# Side-chain swaps in a minibinder against GroES

The target is GroES from Desulforapulum autotrophicum, the co-chaperonin that caps the GroEL folding chamber. The site covers its C-terminal strand, a short acidic helix just before that strand, and several neighboring loops.

Target sequence: MSLRPLQDRILVERVQETEKTKGGIIIPDTAKEKPAEGKVVASGNGRVGEDGKLIPMDLKVGDTILFSKYGGTEVKIDGTDYLIMRQDDVLGVIE

The binder is a 63-residue miniprotein that meets this surface with two helices, a strand and adjoining loops.

Starting binder: PSAVEEIALAILEAIERLQARGYRVRLVGSDMLAADMTRREVMRFLRRTARRIFARHGVPNPQ

Here is the predicted structure of the unmutated complex.
């Protein structure tokens, strides 16, 4: 895999429902807005601020995150589905 | 409940389950752990974040 996100974007691999998640997957089937759990697999170098200085990333490769599925854009790389999102599309980091 | 409220509640419940299992959850853009905040403070943060995400990505934002 050779994709590197630009600026403050991250590449996320979603944790599948058939895998154990840290948060448990028992969400009522009637819930319309379901949280997602994923792993950061690639990260941009950060955003350049108004003064021209690099604002570094808050997230790093290997982090497990909680996010809304509406916050990412689906991409396929070598047959594998990923999401691209900005780091501030992430709701929380599981540590 | 609105879509914002639904996702905020769903995320809060996920955070609470994670904390019960011994995990820690940090809110992005902050050094604050959810465990160091009141439930009301966490919900306020989650609603604000969800509203921004929905507006950014064109998801219908229920009033």
């Amino acid at each position: 895999m050779s994709l590197r996100p630009l600026q403050d974007r991250i590449l996320v691999e979603r944790v599948q429902e058939t895998e154990k998640t840290k948060g448990g997957i028992i969400i009522p089937d009637t819930a319309k807005e379901k949280p997602a759990e994923g792993k950061v697999v690639a990260s941009g170098n950060g955003r350049v601020g108004e003064d021209g200085k690099l604002i570094p990333m808050d997230l790093k490769v290997g982090d497990t995150i909680l996010f809304s599925k509406y916050g990412g854009t689906e991409v396929k790389i070598d047959g594998t589905d990923y999401l691209i999102m900005r780091q501030d599309d992430v709701l929380g980091v599981i540590e | 409940p609105s879509a914002v409220e639904e996702i905020a509640l769903a995320i809060l419940e996920a955070i609470e389950r994670l904390q019960a299992r011994g995990y820690r959850v940090r809110l992005v853009g902050s050094d604050m752990l959810a465990a160091d905040m009141t439930r009301r403070e966490v919900m306020r943060f989650l609603r604000r974040t969800a509203r921004r995400i929905f507006a950014r990505h064109g998801v219908p934002n229920p009033q």

All structures here are computed, and every verdict on binding comes from a prediction, not a measurement. Each candidate is made from the best design so far and compared with it, and only favored swaps carry forward. Residues belong to the binder unless marked as the target's.

## Helix 1 and the target's loops

The first candidate makes the swap Glu6→Arg, and the calculation has no real preference. Glu6 lies against target Glu33, and arginine turns that meeting of like charges into a salt bridge. The chemistry looks attractive, but surface charge pairs compete with water, which may explain why it earns nothing.

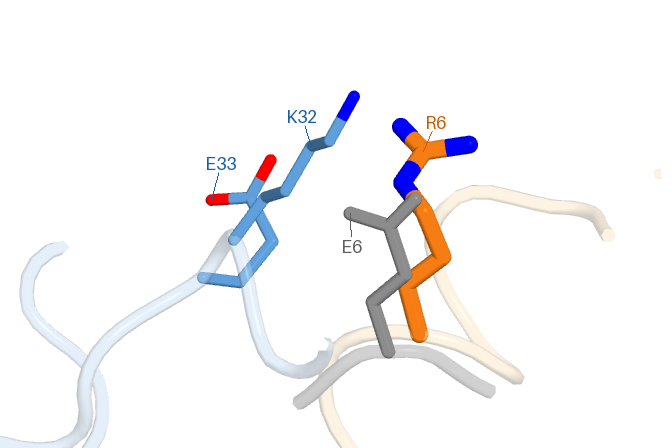
Glu6→Arg near target Lys32 and Glu33, with the old side chain gray, the new one orange and target residues blue. Only one of the repeated predictions is pictured each time, with dashes for its possible hydrogen bonds; the text counts only contacts that most of the models share.

At the other end of helix 1, Arg21→Glu comes out about level. Arg21 donates a hydrogen bond to the backbone of target Lys22, whereas glutamate only grazes that residue. The bond appears dispensable.

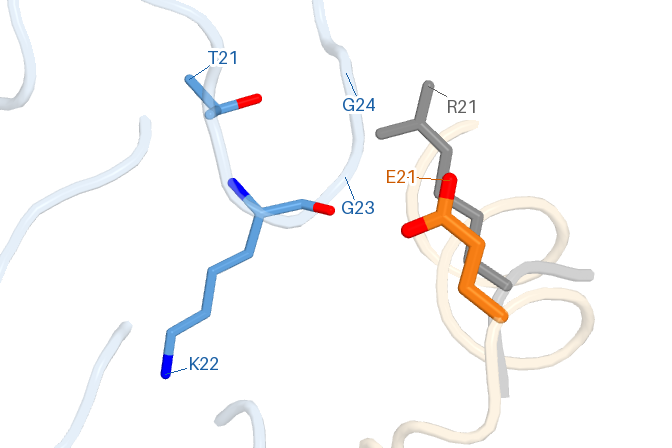
Arg21→Glu beside target Thr21, Lys22, Gly23 and Gly24.

Ile11→Thr, midway along the helix, is favored by the calculation and carries forward. Isoleucine contacts target Pro35 and Leu91, while the smaller threonine keeps only Leu91. Other contacts shift too, with Ile53 reaching target Ser68 and Arg26 bonding to the backbone of target Asp58. Threonine keeps a branched shape with less bulk, so it may let the binder settle more comfortably.

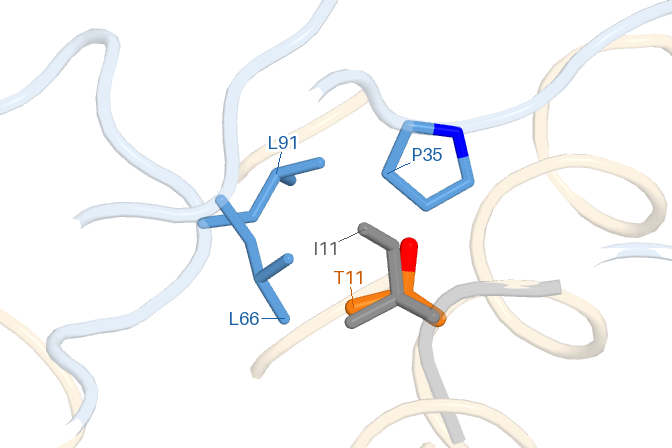
Ile11→Thr with target Pro35, Leu66 and Leu91.

## The rim of the interface

With Thr11 in place, Glu13→Arg leaves the prediction essentially unchanged. Glutamate only brushes target Ile26, and arginine finds no lasting partner, so neither charge seems to have anything to work with.

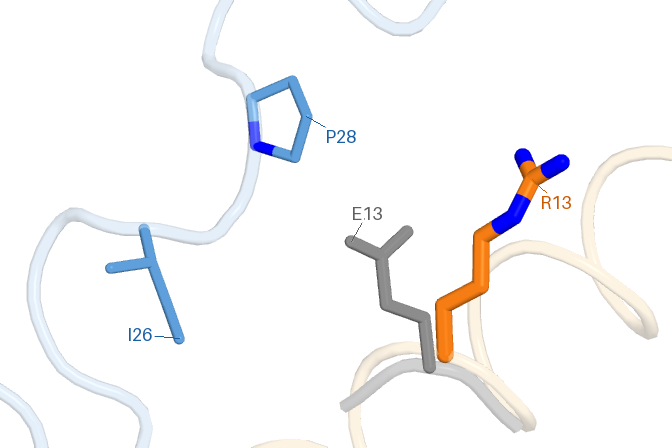
Glu13→Arg near target Ile26 and Pro28.

On helix 2, Arg52→Asn is neither favored nor disfavored. Arginine rests against target Asp88, and the shorter asparagine loses steady contact. Nearby, Arg56 trades its salt bridge to that aspartate for a hydrogen bond to its backbone, which may cushion the loss.

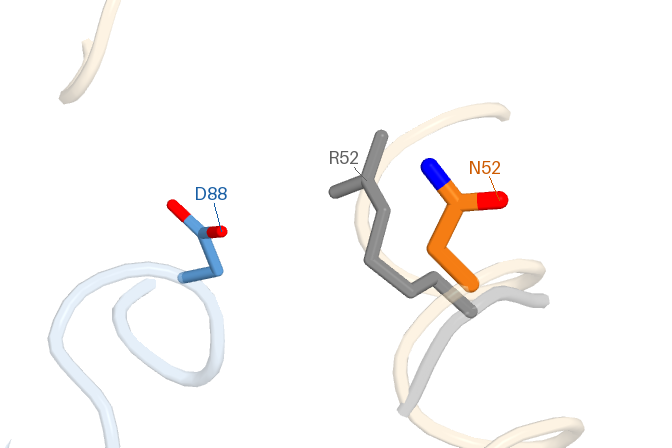
Arg52→Asn beside target Asp88.

The next candidate, Glu13→Ala, roughly ties with the best design so far. The faint contact with target Ile26 disappears. Since acidic, basic and small side chains all fare alike, position 13 probably contributes little to the interface.

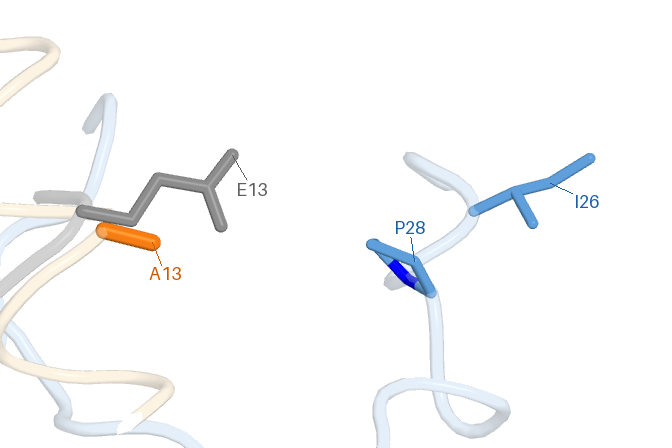
Glu13→Ala near target Ile26 and Pro28.

Arg17→Ser, one turn further along helix 1, is neutral in the calculation. Arginine skims target Ile25 and Ile26, while serine sits more closely against Ile26. A small polar group offers an isoleucine little hydrophobic surface, so the closer contact may be worth little.

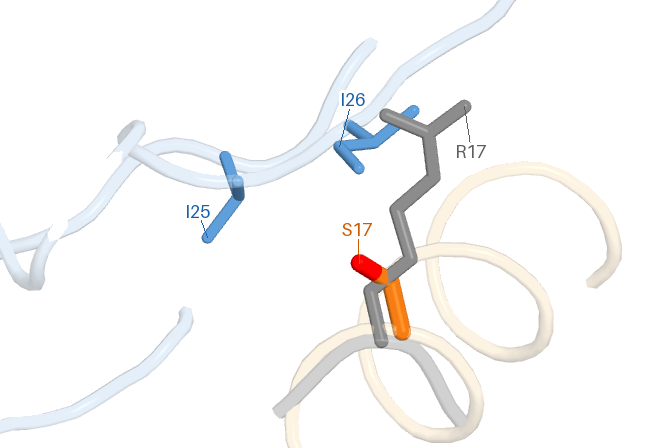
Arg17→Ser with target Ile25 and Ile26.

For Tyr23→Phe, in the loop before the strand, the calculation is indifferent. Without its hydroxyl, the ring loses contact with target Lys22 but stays against target Ile94. Whatever this position supplies apparently does not depend on the hydroxyl.

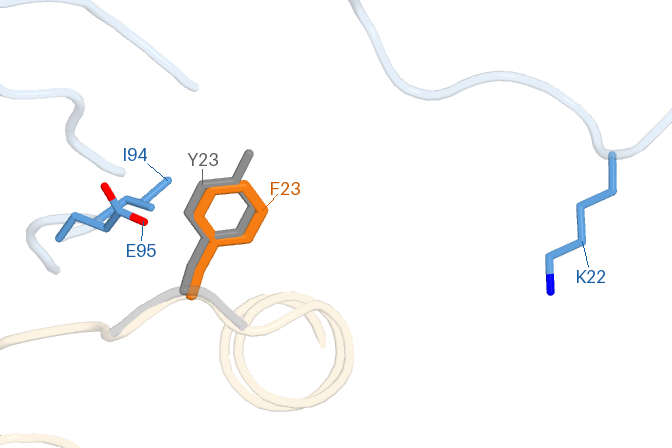
Tyr23→Phe among target Lys22, Ile94 and Glu95.

## Around target Leu91 and Tyr70

Arg26→Met and Leu27→Ile come together on the strand, and the pair ranks about even with the best design so far. Methionine gives up arginine's salt bridges to target Asp58 and Glu95 but keeps the backbone hydrogen bond with target Val93. Either residue at 27 makes only glancing contact with target Leu91. Val28 and Leu46 gain contact with that leucine, possibly offsetting the lost charge pairs, though the two swaps cannot be judged separately.

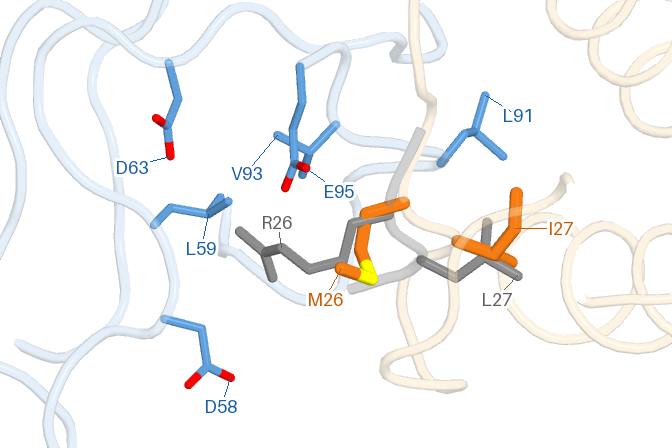
Arg26→Met and Leu27→Ile with target Asp58, Leu91, Val93 and Glu95.

A candidate combining Ile7→Arg with Leu46→Ile is disfavored by the calculation. Ile7 nestles among target Glu33, Lys34, Ser68 and Leu91. Arginine hydrogen-bonds to Ser68 and reaches target Tyr70 but leaves the others, while position 46 on helix 2 loses its marginal touch on target Leu91. A long, charged side chain may fit poorly at 7, but either swap could be responsible.

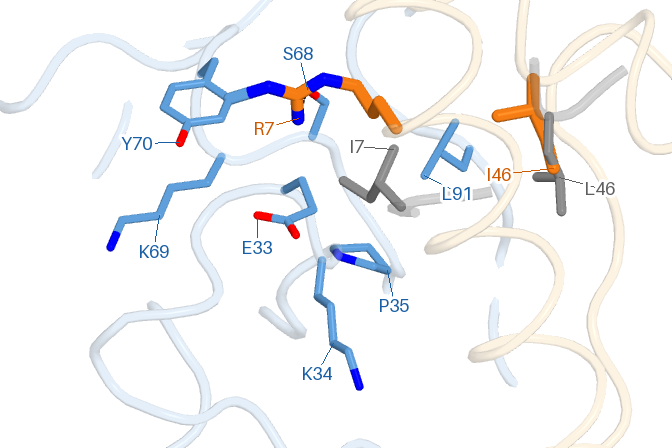
Ile7→Arg and Leu46→Ile with target Glu33, Lys34, Ser68, Tyr70 and Leu91.

Ala14→Val on helix 1 makes no appreciable difference. Alanine lies at the fringe of target Ile26, Ile27 and Leu66, and valine makes firmer contact with target Pro35 and Leu66. The contacts do not explain why this extra hydrophobic packing goes unrewarded.

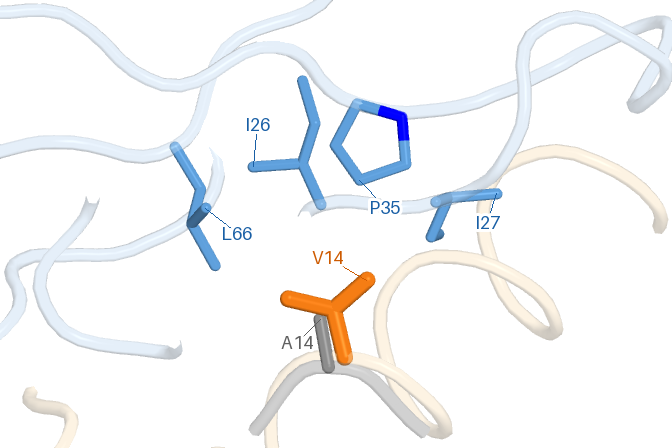
Ala14→Val among target Ile26, Ile27, Pro35 and Leu66.

In the loop after helix 2, Val59→Ile is a draw. Both side chains lean on target Tyr70, and valine seems already large enough for that job.

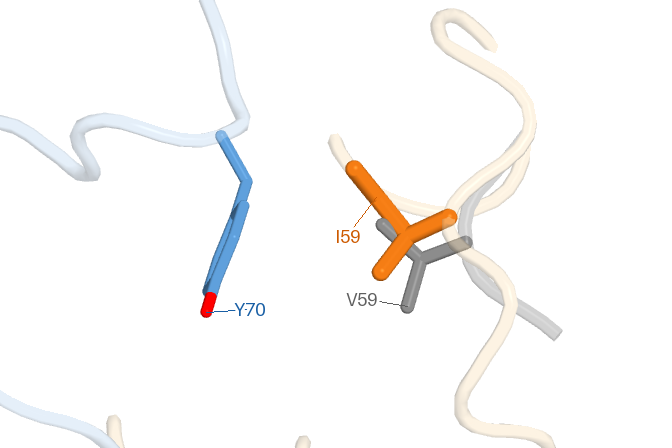
Val59→Ile beside target Tyr70.

When Glu6→Arg is paired with Ile7→His, the calculation favors the result, and both join Thr11 in the best design so far. Arg6 touches target Glu33 as glutamate does, this time without a salt bridge. His7 keeps isoleucine's contacts with target Glu33 and Leu91, gives up Lys34, adds Tyr70 and hydrogen-bonds to Ser68.

A compact ring with polar nitrogens plausibly suits this partly greasy, partly polar patch. Because Glu6→Arg alone is neutral in the starting design, histidine is the likelier contributor, although it is never tested without Arg6.

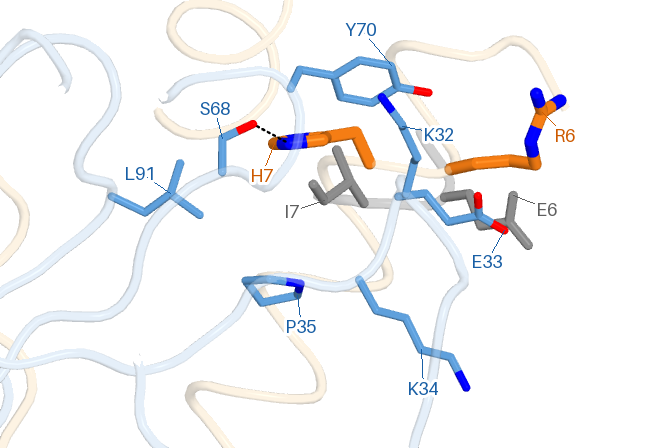
Glu6→Arg and Ile7→His with target Glu33, Lys34, Ser68, Tyr70 and Leu91.

Thr11→Met, made on this new background, is disfavored. Threonine touches target Leu91, and methionine extends to target Pro35 as well. One helical turn away, His7 gains a bond to the backbone of target Glu33 but loses Leu91, suggesting that the added bulk displaces it.

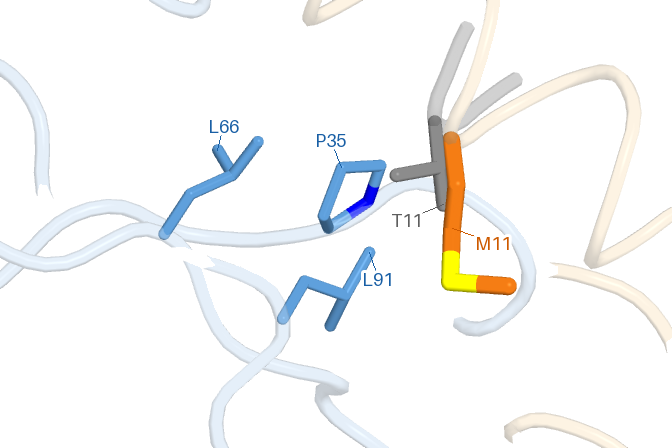
Thr11→Met with target Pro35, Leu66 and Leu91.

Given Thr11→Leu, the calculation again disfavors the replacement. Leucine also spans target Pro35 and Leu91, and His7 again parts from Leu91. Isoleucine, methionine and leucine all rank below threonine here, which points to limited room, though a preference for threonine's polarity would fit too.

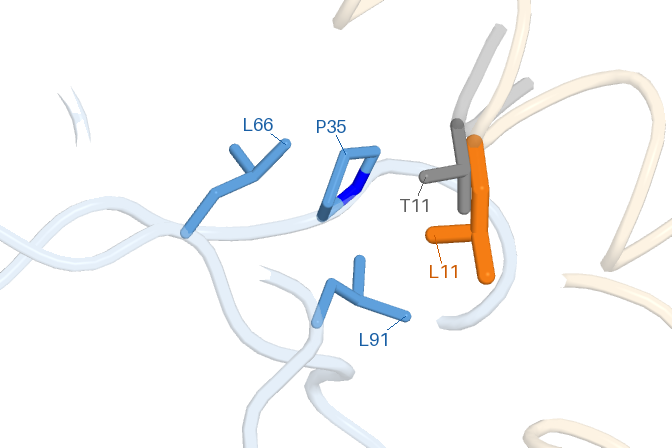
Thr11→Leu with target Pro35, Leu66 and Leu91.

## The acidic patches and helix 2

Together, Arg26→His on the strand and Arg56→Gln on helix 2 are strongly disfavored by the calculation. His26 retains the backbone pairing with target Val93 but loses the salt bridge to target Glu95. Arg56 bridges to target Asp88 and Asp89, whereas glutamine holds on to nothing.

Losing charge pairs in both places probably outweighs any relief from no longer having Arg56 near target Arg86. The earlier tolerance of Met26 casts suspicion on position 56, but neither swap is tested alone.

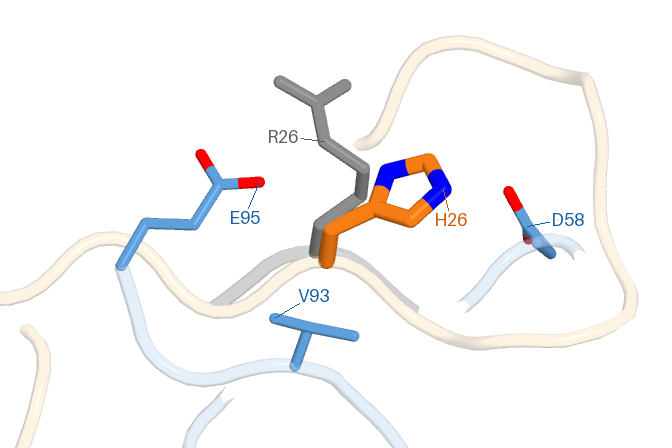
Arg26→His with target Asp58, Val93 and Glu95.

Phe54→Leu on helix 2 leaves the ranking about where it stands. Leucine takes over phenylalanine's contact with target Tyr70, so hydrophobic surface seems sufficient here without an aromatic ring.

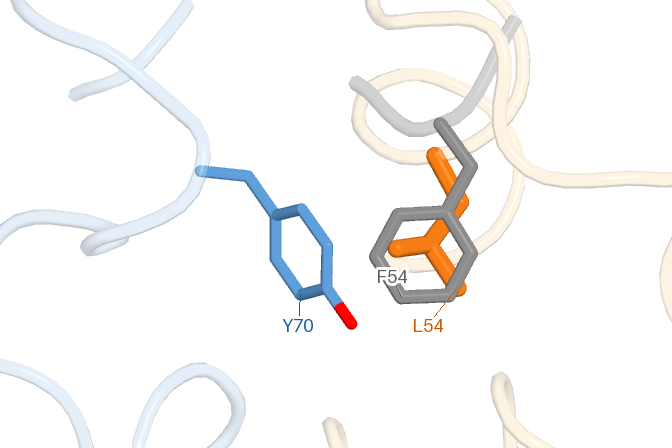
Phe54→Leu beside target Tyr70.

Thr49→Lys, on the same helix, is favored and becomes part of the best design so far. Threonine scarcely reaches target Leu91. Lysine lies against it and hydrogen-bonds to the backbone of target Val90, while Val25 gains contact with target Gly92. The likely advantage is reach: lysine's hydrocarbon stem can cover a leucine while its amino group finds a backbone carbonyl.

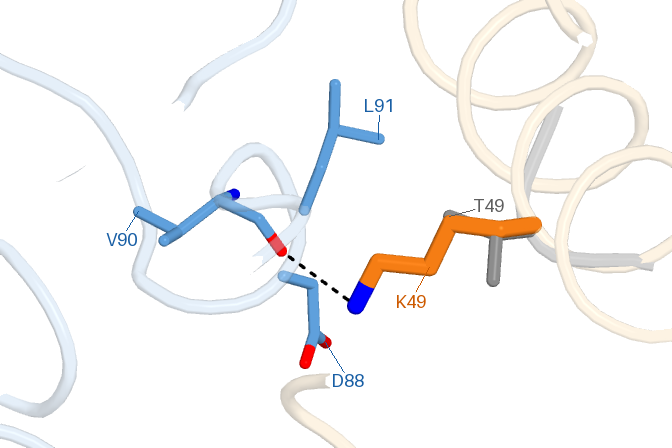
Thr49→Lys with target Asp88, Val90 and Leu91.

## The patch at target Ser68

Back on helix 1, His7→Asn is disfavored by the calculation. Asparagine stays with target Glu33 and bonds to its backbone, but lacks histidine's contacts with target Tyr70 and Leu91 and its hydrogen bond to Ser68. A new salt bridge from Arg6 to target Glu33 does not rescue it. Polarity alone seems insufficient at 7, where the ring probably helps by spanning the patch.

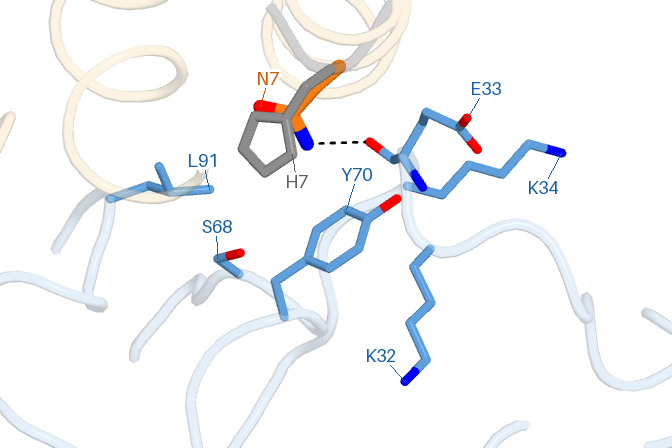
His7→Asn with target Glu33, Ser68, Tyr70 and Leu91.

## The interface as a whole

The best design overall carries Glu6→Arg, Ile7→His, Ile11→Thr and Thr49→Lys. The calculation favors it over the start by a wide margin and predicts its interface with confidence.

Final binder: PSAVERHALATLEAIERLQARGYRVRLVGSDMLAADMTRREVMRFLRRKARRIFARHGVPNPQ

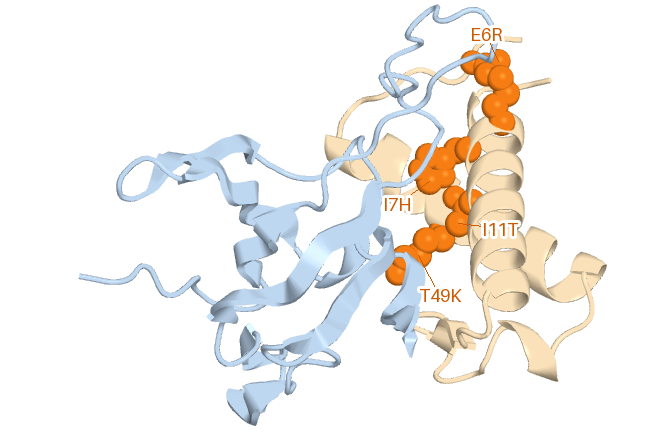
The final complex, with the target pale blue, the binder pale orange and side chains that differ from the start as orange spheres.

The predictions favor a binder that surrounds target Leu91 with side chains of the proper size. That means histidine at 7, also reaching target Ser68 and Tyr70, a small threonine at 11, and lysine at 49 extending to the backbone of target Val90.

Around this center, Arg24, Arg26 and Val28 pair through their backbones with the target's C-terminal strand. Hydrophobic residues at 54 and 59 meet target Tyr70, and a ring at 23 meets target Ile94, all tolerating conservative swaps. Arg26 forms a salt bridge with target Glu95, while Arg56 and His57 engage target Asp89. Positions 6, 13, 14, 17, 21 and 52 are indifferent to the single swaps tried.

What the predictions argue against is a larger hydrophobic residue at 11, asparagine at 7, arginine at 7 combined with isoleucine at 46, and above all giving up the positive charges at 26 and 56 together.